# Minibinder substitutions against a putative polyketide cyclase

The target is a putative polyketide cyclase from Streptomyces.

Target sequence: MYQNLIVARMDPAEADSVAKIFAESDASDLPHRIGVSRRTLWRFHDLYFHLVEGEEDITPNLYRARSHPLYEDIHVKLARHIRPYDPAWSEPKDAMASPFYTWENRR

Starting binder: NPATEAAFLRLDNEFFAFLSFLDRLDAASGDGSDEEKKRRRERLLDAYIRLYRRLMRQIRERAAAQ

A model of the two together, with the target as the first chain:
Amino acid sequence: MYQNLIVARMDPAEADSVAKIFAESDASDLPHRIGVSRRTLWRFHDLYFHLVEGEEDITPNLYRARSHPLYEDIHVKLARHIRPYDPAWSEPKDAMASPFYTWENRR
Amino acid sequence: NPATEAAFLRLDNEFFAFLSFLDRLDAASGDGSDEEKKRRRERLLDAYIRLYRRLMRQIRERAAAQ
Repeated sequence: MYQNLIVARMDPAEADSVAKIFAESDASDLPHRIGVSRRTLWRFHDLYFHLVEGEEDITPNLYRARSHPLYEDIHVKLARHIRPYDPAWSEPKDAMASPFYTWENRR
Repeated sequence: NPATEAAFLRLDNEFFAFLSFLDRLDAASGDGSDEEKKRRRERLLDAYIRLYRRLMRQIRERAAAQ
């Protein structure tokens, strides 16, 4: 299972609106096009964490989906709620955290 | 088509850059109330989304004609 963690800013009071936007998009073909198996959203103060899990790294399919109308639709809806963490943010990879330690219980 | 794919990617990157610009604009506005900044942000974002959707549609139409 591959993981991508996206970090951004969000007013915590808007979490229900963001969850509704994703619920509508996740009922479409978009998660299948990108290869999403699980999506989990967390808020912490003004921080937004978005964990995407898939059988493969979703980044190549995400970048190909950027031309698709379904991507456009959720992108413009989320733009009202999700703000950059880093003001130099200019593409999806700029918001992705780098893992630096993993441990698994193999029992 | 490589040129069409590059146009989509550039336009989407510009959208992310516009969001970053809105944050800088809010920071630079000085004493404006939070509500005034929110309304300005919403107006600017509405206008940009209309342009973004129009440009995305034009690129798709160009791609379909090729």

All structures and binding outcomes here are predicted rather than measured.

## L to D at position 9, D to N at position 12

In the starting binder, the first template, L9 touches target R66, while D12 forms a salt bridge with R66 and hydrogen bonds to target Y71 and H75. Set against the template, this mutant is predicted to be a much stronger binder, and it becomes the new template.

D9 and N12 both make backbone-mediated hydrogen bonds with R66. Moving the negative charge along the helix may suit that arginine, though neither substitution can be credited alone.

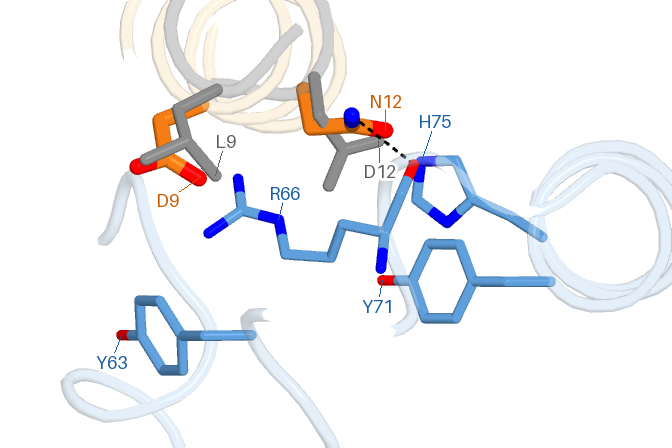
Positions 9 (L to D) and 12 (D to N), old side chains gray and new orange, with target Y63, R66, Y71 and H75 in blue. The close-ups each come from a single predicted structure, whose polar contacts are dashed; the discussion ignores those that don't recur across predictions.

## F to L at position 8, D to L at position 23

Binder F8 rests against target S67, and D23 grazes target R83 and P84. Together, these substitutions are a large setback for predicted binding, so the template stays.

L8 still meets S67, and L23 lies against R83. Losing the aromatic ring, or an acid near that arginine, may be the cost.

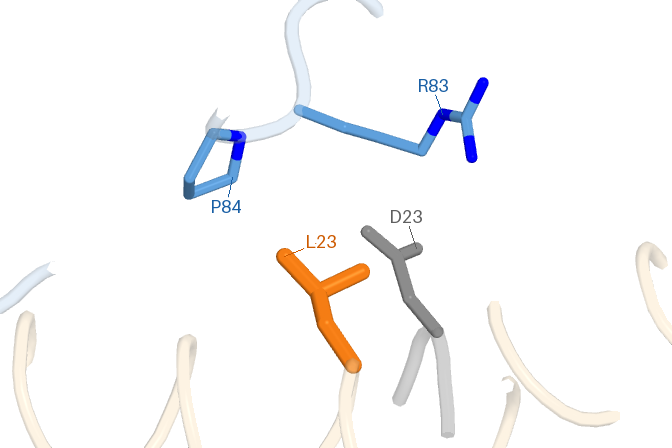
D to L at position 23, with target R83 and P84.

## N to M at position 12, Y to H at position 52

Binder N12 hydrogen bonds to the backbone of target R66, and Y52 contacts target E72, H75 and V76. Calculations indicate that the pair disfavors complex formation.

M12 reaches target R66, Y71 and H75 but lacks the hydrogen bond, while H52 only brushes H75 and V76. Either loss could outweigh the added contact.

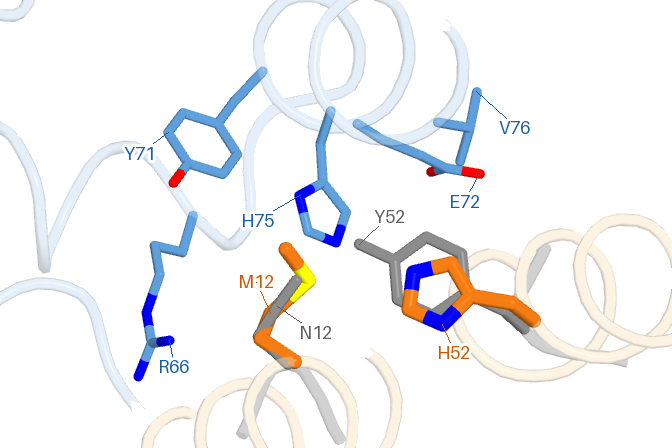
Positions 12 (N to M) and 52 (Y to H), with target R66, Y71, E72, H75 and V76.

## R to T at position 24, I to R at position 49

Binder R24 skims target P87, and I49 sits against target V76. Under these substitutions, modelled binding is far worse.

No reliable pose emerges. A plausible cause is placing a long, charged side chain against the nonpolar V76.

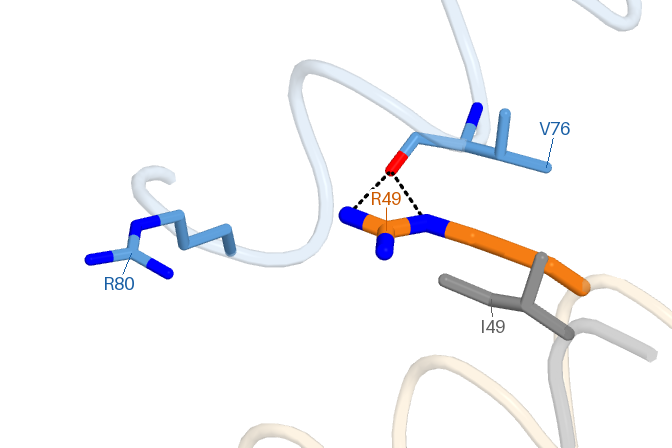
I to R at position 49, with target V76 and R80.

## F to Q at position 8, N to Y at position 12

In the template, F8 touches target S67 and N12 bonds to the target backbone at R66. Adding these substitutions is expected to make binding much weaker.

Q8 hydrogen bonds to S67, and Y12 bonds to target Y71 while touching R66, H75 and P92. These richer contacts do not explain the result.

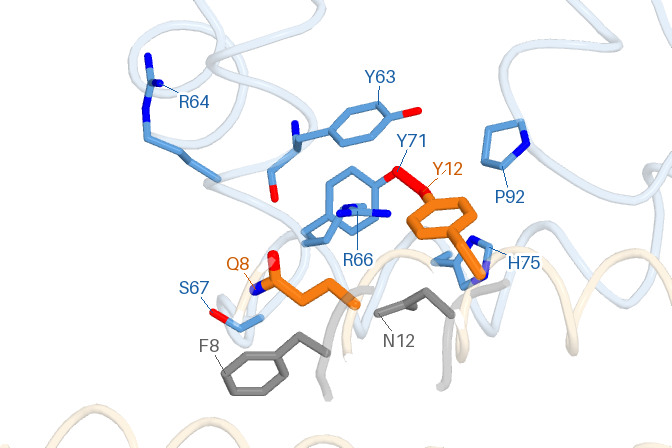
Positions 8 (F to Q) and 12 (N to Y), with target residues including R66, S67, Y71 and H75.

## F to Q at position 8, R to W at position 60

Binder F8 meets target S67. Binder R60 bonds to the S67 backbone, touches target P69 and forms a salt bridge with target E72. Compared with the template, this mutant is predicted to be a far weaker binder.

Q8 stays against S67, but W60 retains only P69. Losing the arginine's polar links probably hurts, although Q8, shared with the previous mutant, may contribute.

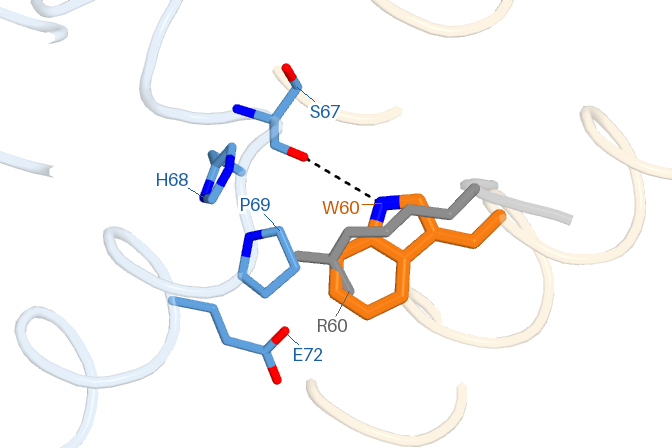
R to W at position 60, with target S67, H68, P69 and E72.

## L to F at position 45, M to H at position 56

Binder L45 lies against target A79 and R80, and M56 against target S67 and E72. In this binder, the pair is a major setback for computed binding.

Both new residues keep those partners. H56 also bonds to the backbone of target R66, while binder N12 and N13 lose their bonds to R66. The histidine may disrupt a better arrangement, though a cost from F45 cannot be excluded.

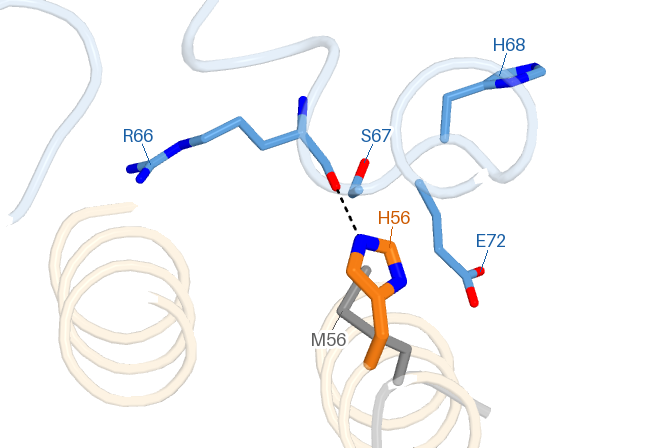
M to H at position 56, with target R66, S67, H68 and E72.

## N to W at position 13, F to L at position 15

Binder N13 hydrogen bonds to target R66 and touches S90 and E91, while F15 covers target H75, V76 and A79. Calculations indicate that these substitutions strongly disfavor the complex.

W13 keeps only S90, and L15 only H75. The missing hydrogen bond and reduced nonpolar coverage are both plausible causes.

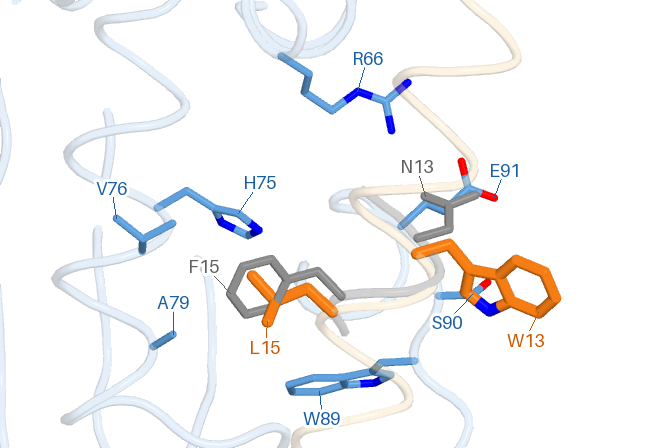
Positions 13 (N to W) and 15 (F to L), with target residues including R66, H75, V76, A79 and S90.

## N to K at position 13, Y to L at position 52

Binder N13 bonds to target R66, and Y52 spans target E72, H75 and V76. With these substitutions, predicted binding is much worse.

The complex cannot be modelled with confidence. K13 may repel R66, and leucine may cover less surface than the tyrosine ring.

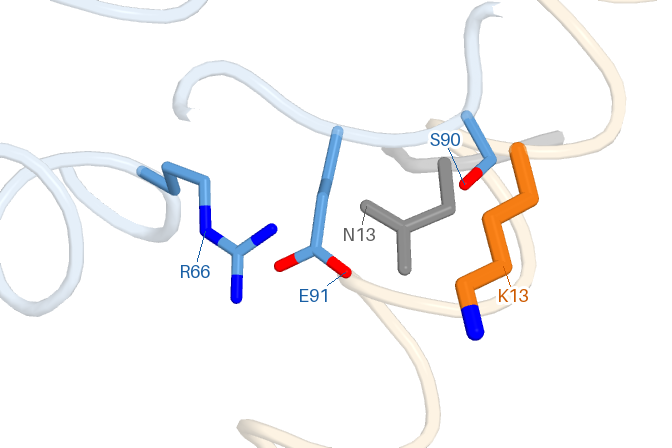
N to K at position 13, with target R66, S90 and E91.

## F to T at position 16, L to Q at position 45

Binder F16 nestles among target H75, S90, E91 and P92, and L45 meets target A79 and R80. These substitutions are expected to weaken binding greatly.

The binder's placement becomes uncertain. Both changes make a nonpolar contact residue polar, which probably reduces the benefit of burying this face.

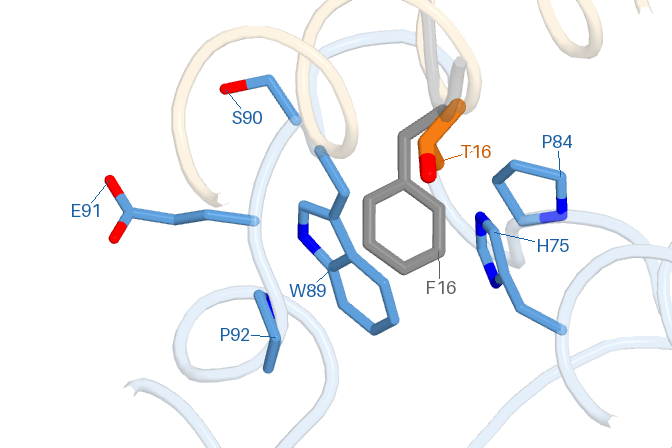
F to T at position 16, laid onto the template's pose, with target H75, P84 and W89 through P92.

## D to L at position 9, S to A at position 20

Binder D9 has a backbone-mediated bond with target R66, and S20 hydrogen bonds to the backbone of target P87. Against the template, this mutant is a much weaker binder in the predictions.

L9 now touches target Y63, and A20 stays against P87 without a hydroxyl to bond with. Either lost polar link could matter.

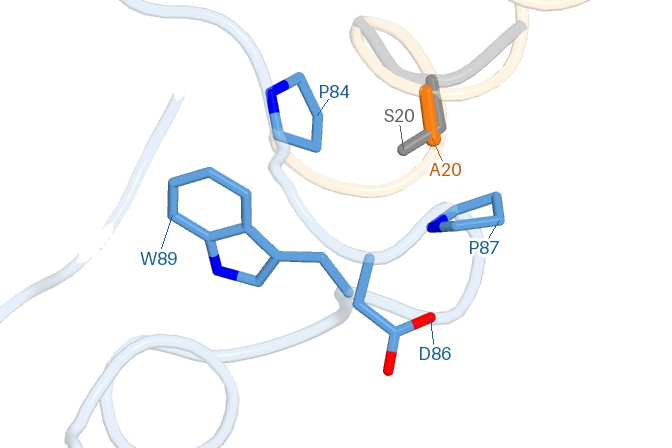
S to A at position 20, with target P84, D86, P87 and W89.

## L to Y at position 45, R to L at position 53

Binder L45 contacts target A79 and R80, while R53 forms salt bridges with target E72 and D73. Introduced together, the substitutions are a severe setback for predicted binding.

There is no dependable pose to inspect. Leucine cannot pair with the acids, and tyrosine may be too bulky at position 45.

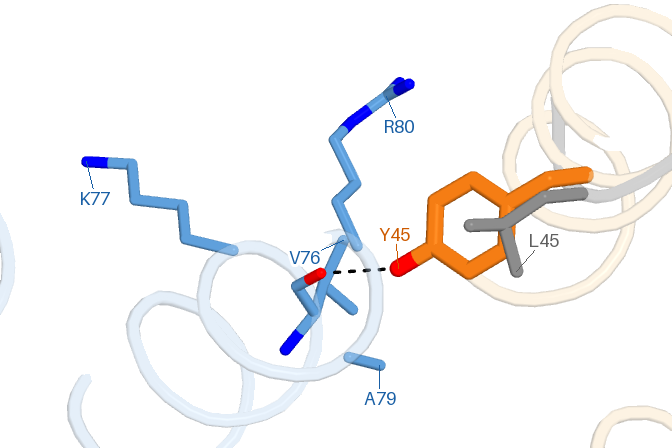
L to Y at position 45, with target V76, K77, A79 and R80.

## N to D at position 12, F to V at position 16

Binder N12 engages target R66, and F16 touches target H75 and S90 through P92. In the calculations, this pair heavily disfavors complex formation.

The binder shifts: D12 pairs with target R33 and bonds to H68, while V16 just reaches target S67. Since the starting binder holds the usual site with D12, losing the F16 ring is the likelier cause of the shift.

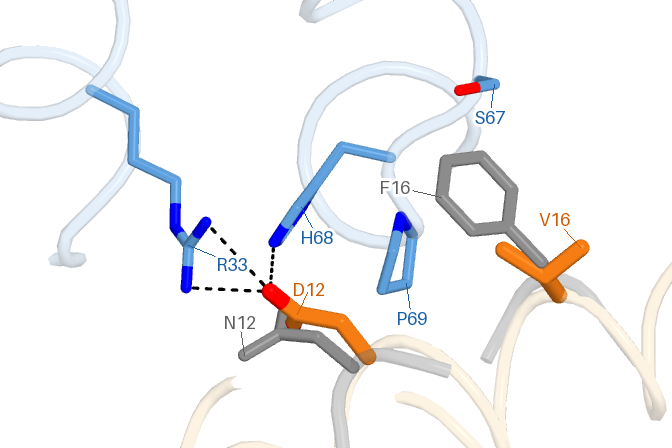
Positions 12 (N to D) and 16 (F to V), the template laid onto the new pose, with target R33, S67, H68 and P69.

## N to Y at position 12, R to N at position 60

Binder N12 bonds to target R66, and R60 links target S67, P69 and E72. Under these substitutions, computed binding is far worse.

Y12 again contacts target R66, Y71, H75 and P92, but N60 scarcely reaches S67, and binder R53 loses its bridge to target D73. Weaker charge pairing may be responsible, as may the loss of N12's backbone bond.

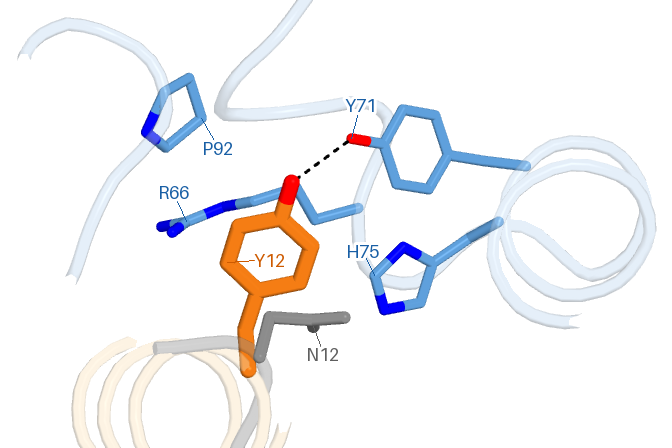
N to Y at position 12, with target R66, Y71, H75 and P92.

## D to G at position 46, R to Q at position 53

Binder D46 forms a salt bridge with target R80, as R53 does with target E72 and D73. Adding these substitutions is expected to make binding far weaker.

The prediction settles on no trustworthy pose. Removing complementary charges is the likely reason, and glycine may also loosen the helix.

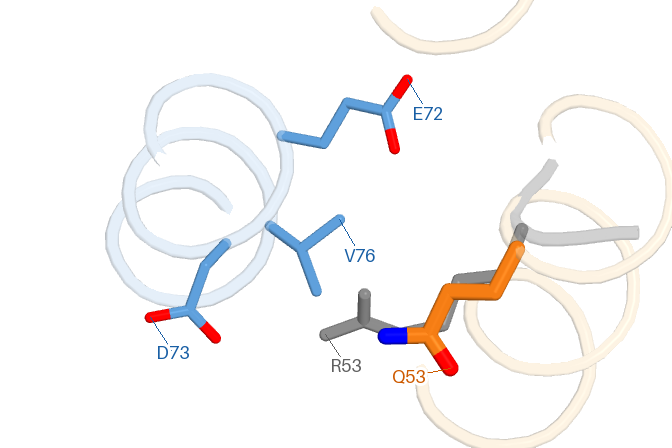
R to Q at position 53, with target E72, D73 and V76.

## D to V at position 23, R to P at position 50

Binder D23 lightly brushes target R83 and P84, and R50 has no consistent target partner. Set against the template, this mutant is predicted to be a stronger binder, and both substitutions are kept.

V23 settles against target P84 and P87, whose nonpolar rings plausibly suit valine. Binder F16, S20 and R24 gain contacts with that loop, but these also appear in the mutant carrying L8 and L23, so they cannot alone explain the gain. P50 makes no lasting contact, and proline usually strains a helix, so its contribution is unclear.

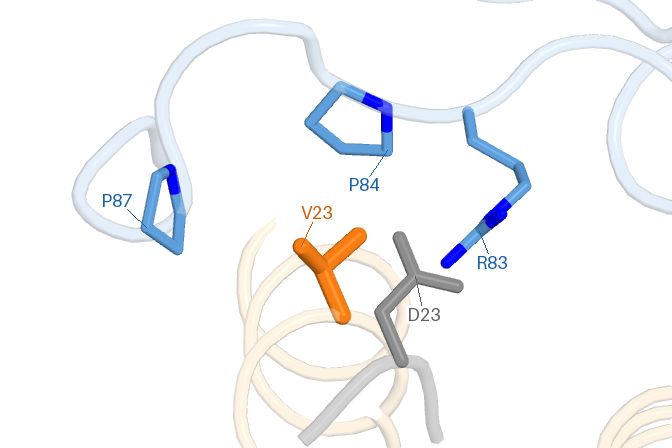
D to V at position 23, with target R83, P84 and P87.

## The design with D9, N12, V23 and P50

This last mutant is the best overall, with a confidently modelled interface and far better predicted binding than the starting binder.

Final sequence: NPATEAAFDRLNNEFFAFLSFLVRLDAASGDGSDEEKKRRRERLLDAYIPLYRRLMRQIRERAAAQ

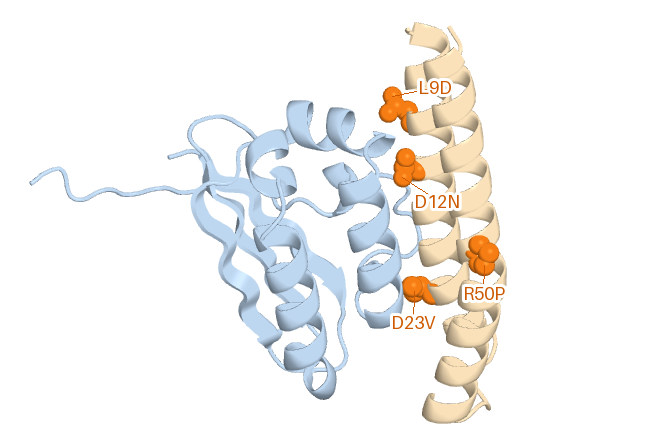
The final complex, target pale blue and binder pale orange, with side chains that differ from the start as orange spheres.

## What the predictions favor

On the binder's first helix, the predictions favor compact polar residues, D9, N12 and N13, around target R66, which forms a salt bridge with D9 in the final model. They favor aromatic rings at F8 for target S67, F15 for target H75, V76 and A79, and F16 for the target loop around W89. Binder S20 offers that loop a hydrogen bond, and V23 a small nonpolar surface.

On the second helix, they favor binder L45, I49, Y52 and M56 as a largely nonpolar face along the target's helical surface. Matched charges flank it: binder D46 for target R80, R53 for target E72 and D73, and R60 for target E72.

The changes to avoid appear to be shrinking the aromatics, neutralizing those charges, enlarging positions 12, 13 or 45, and making the nonpolar face polar. Every mutant carries a pair of substitutions, so each single-position preference remains an inference.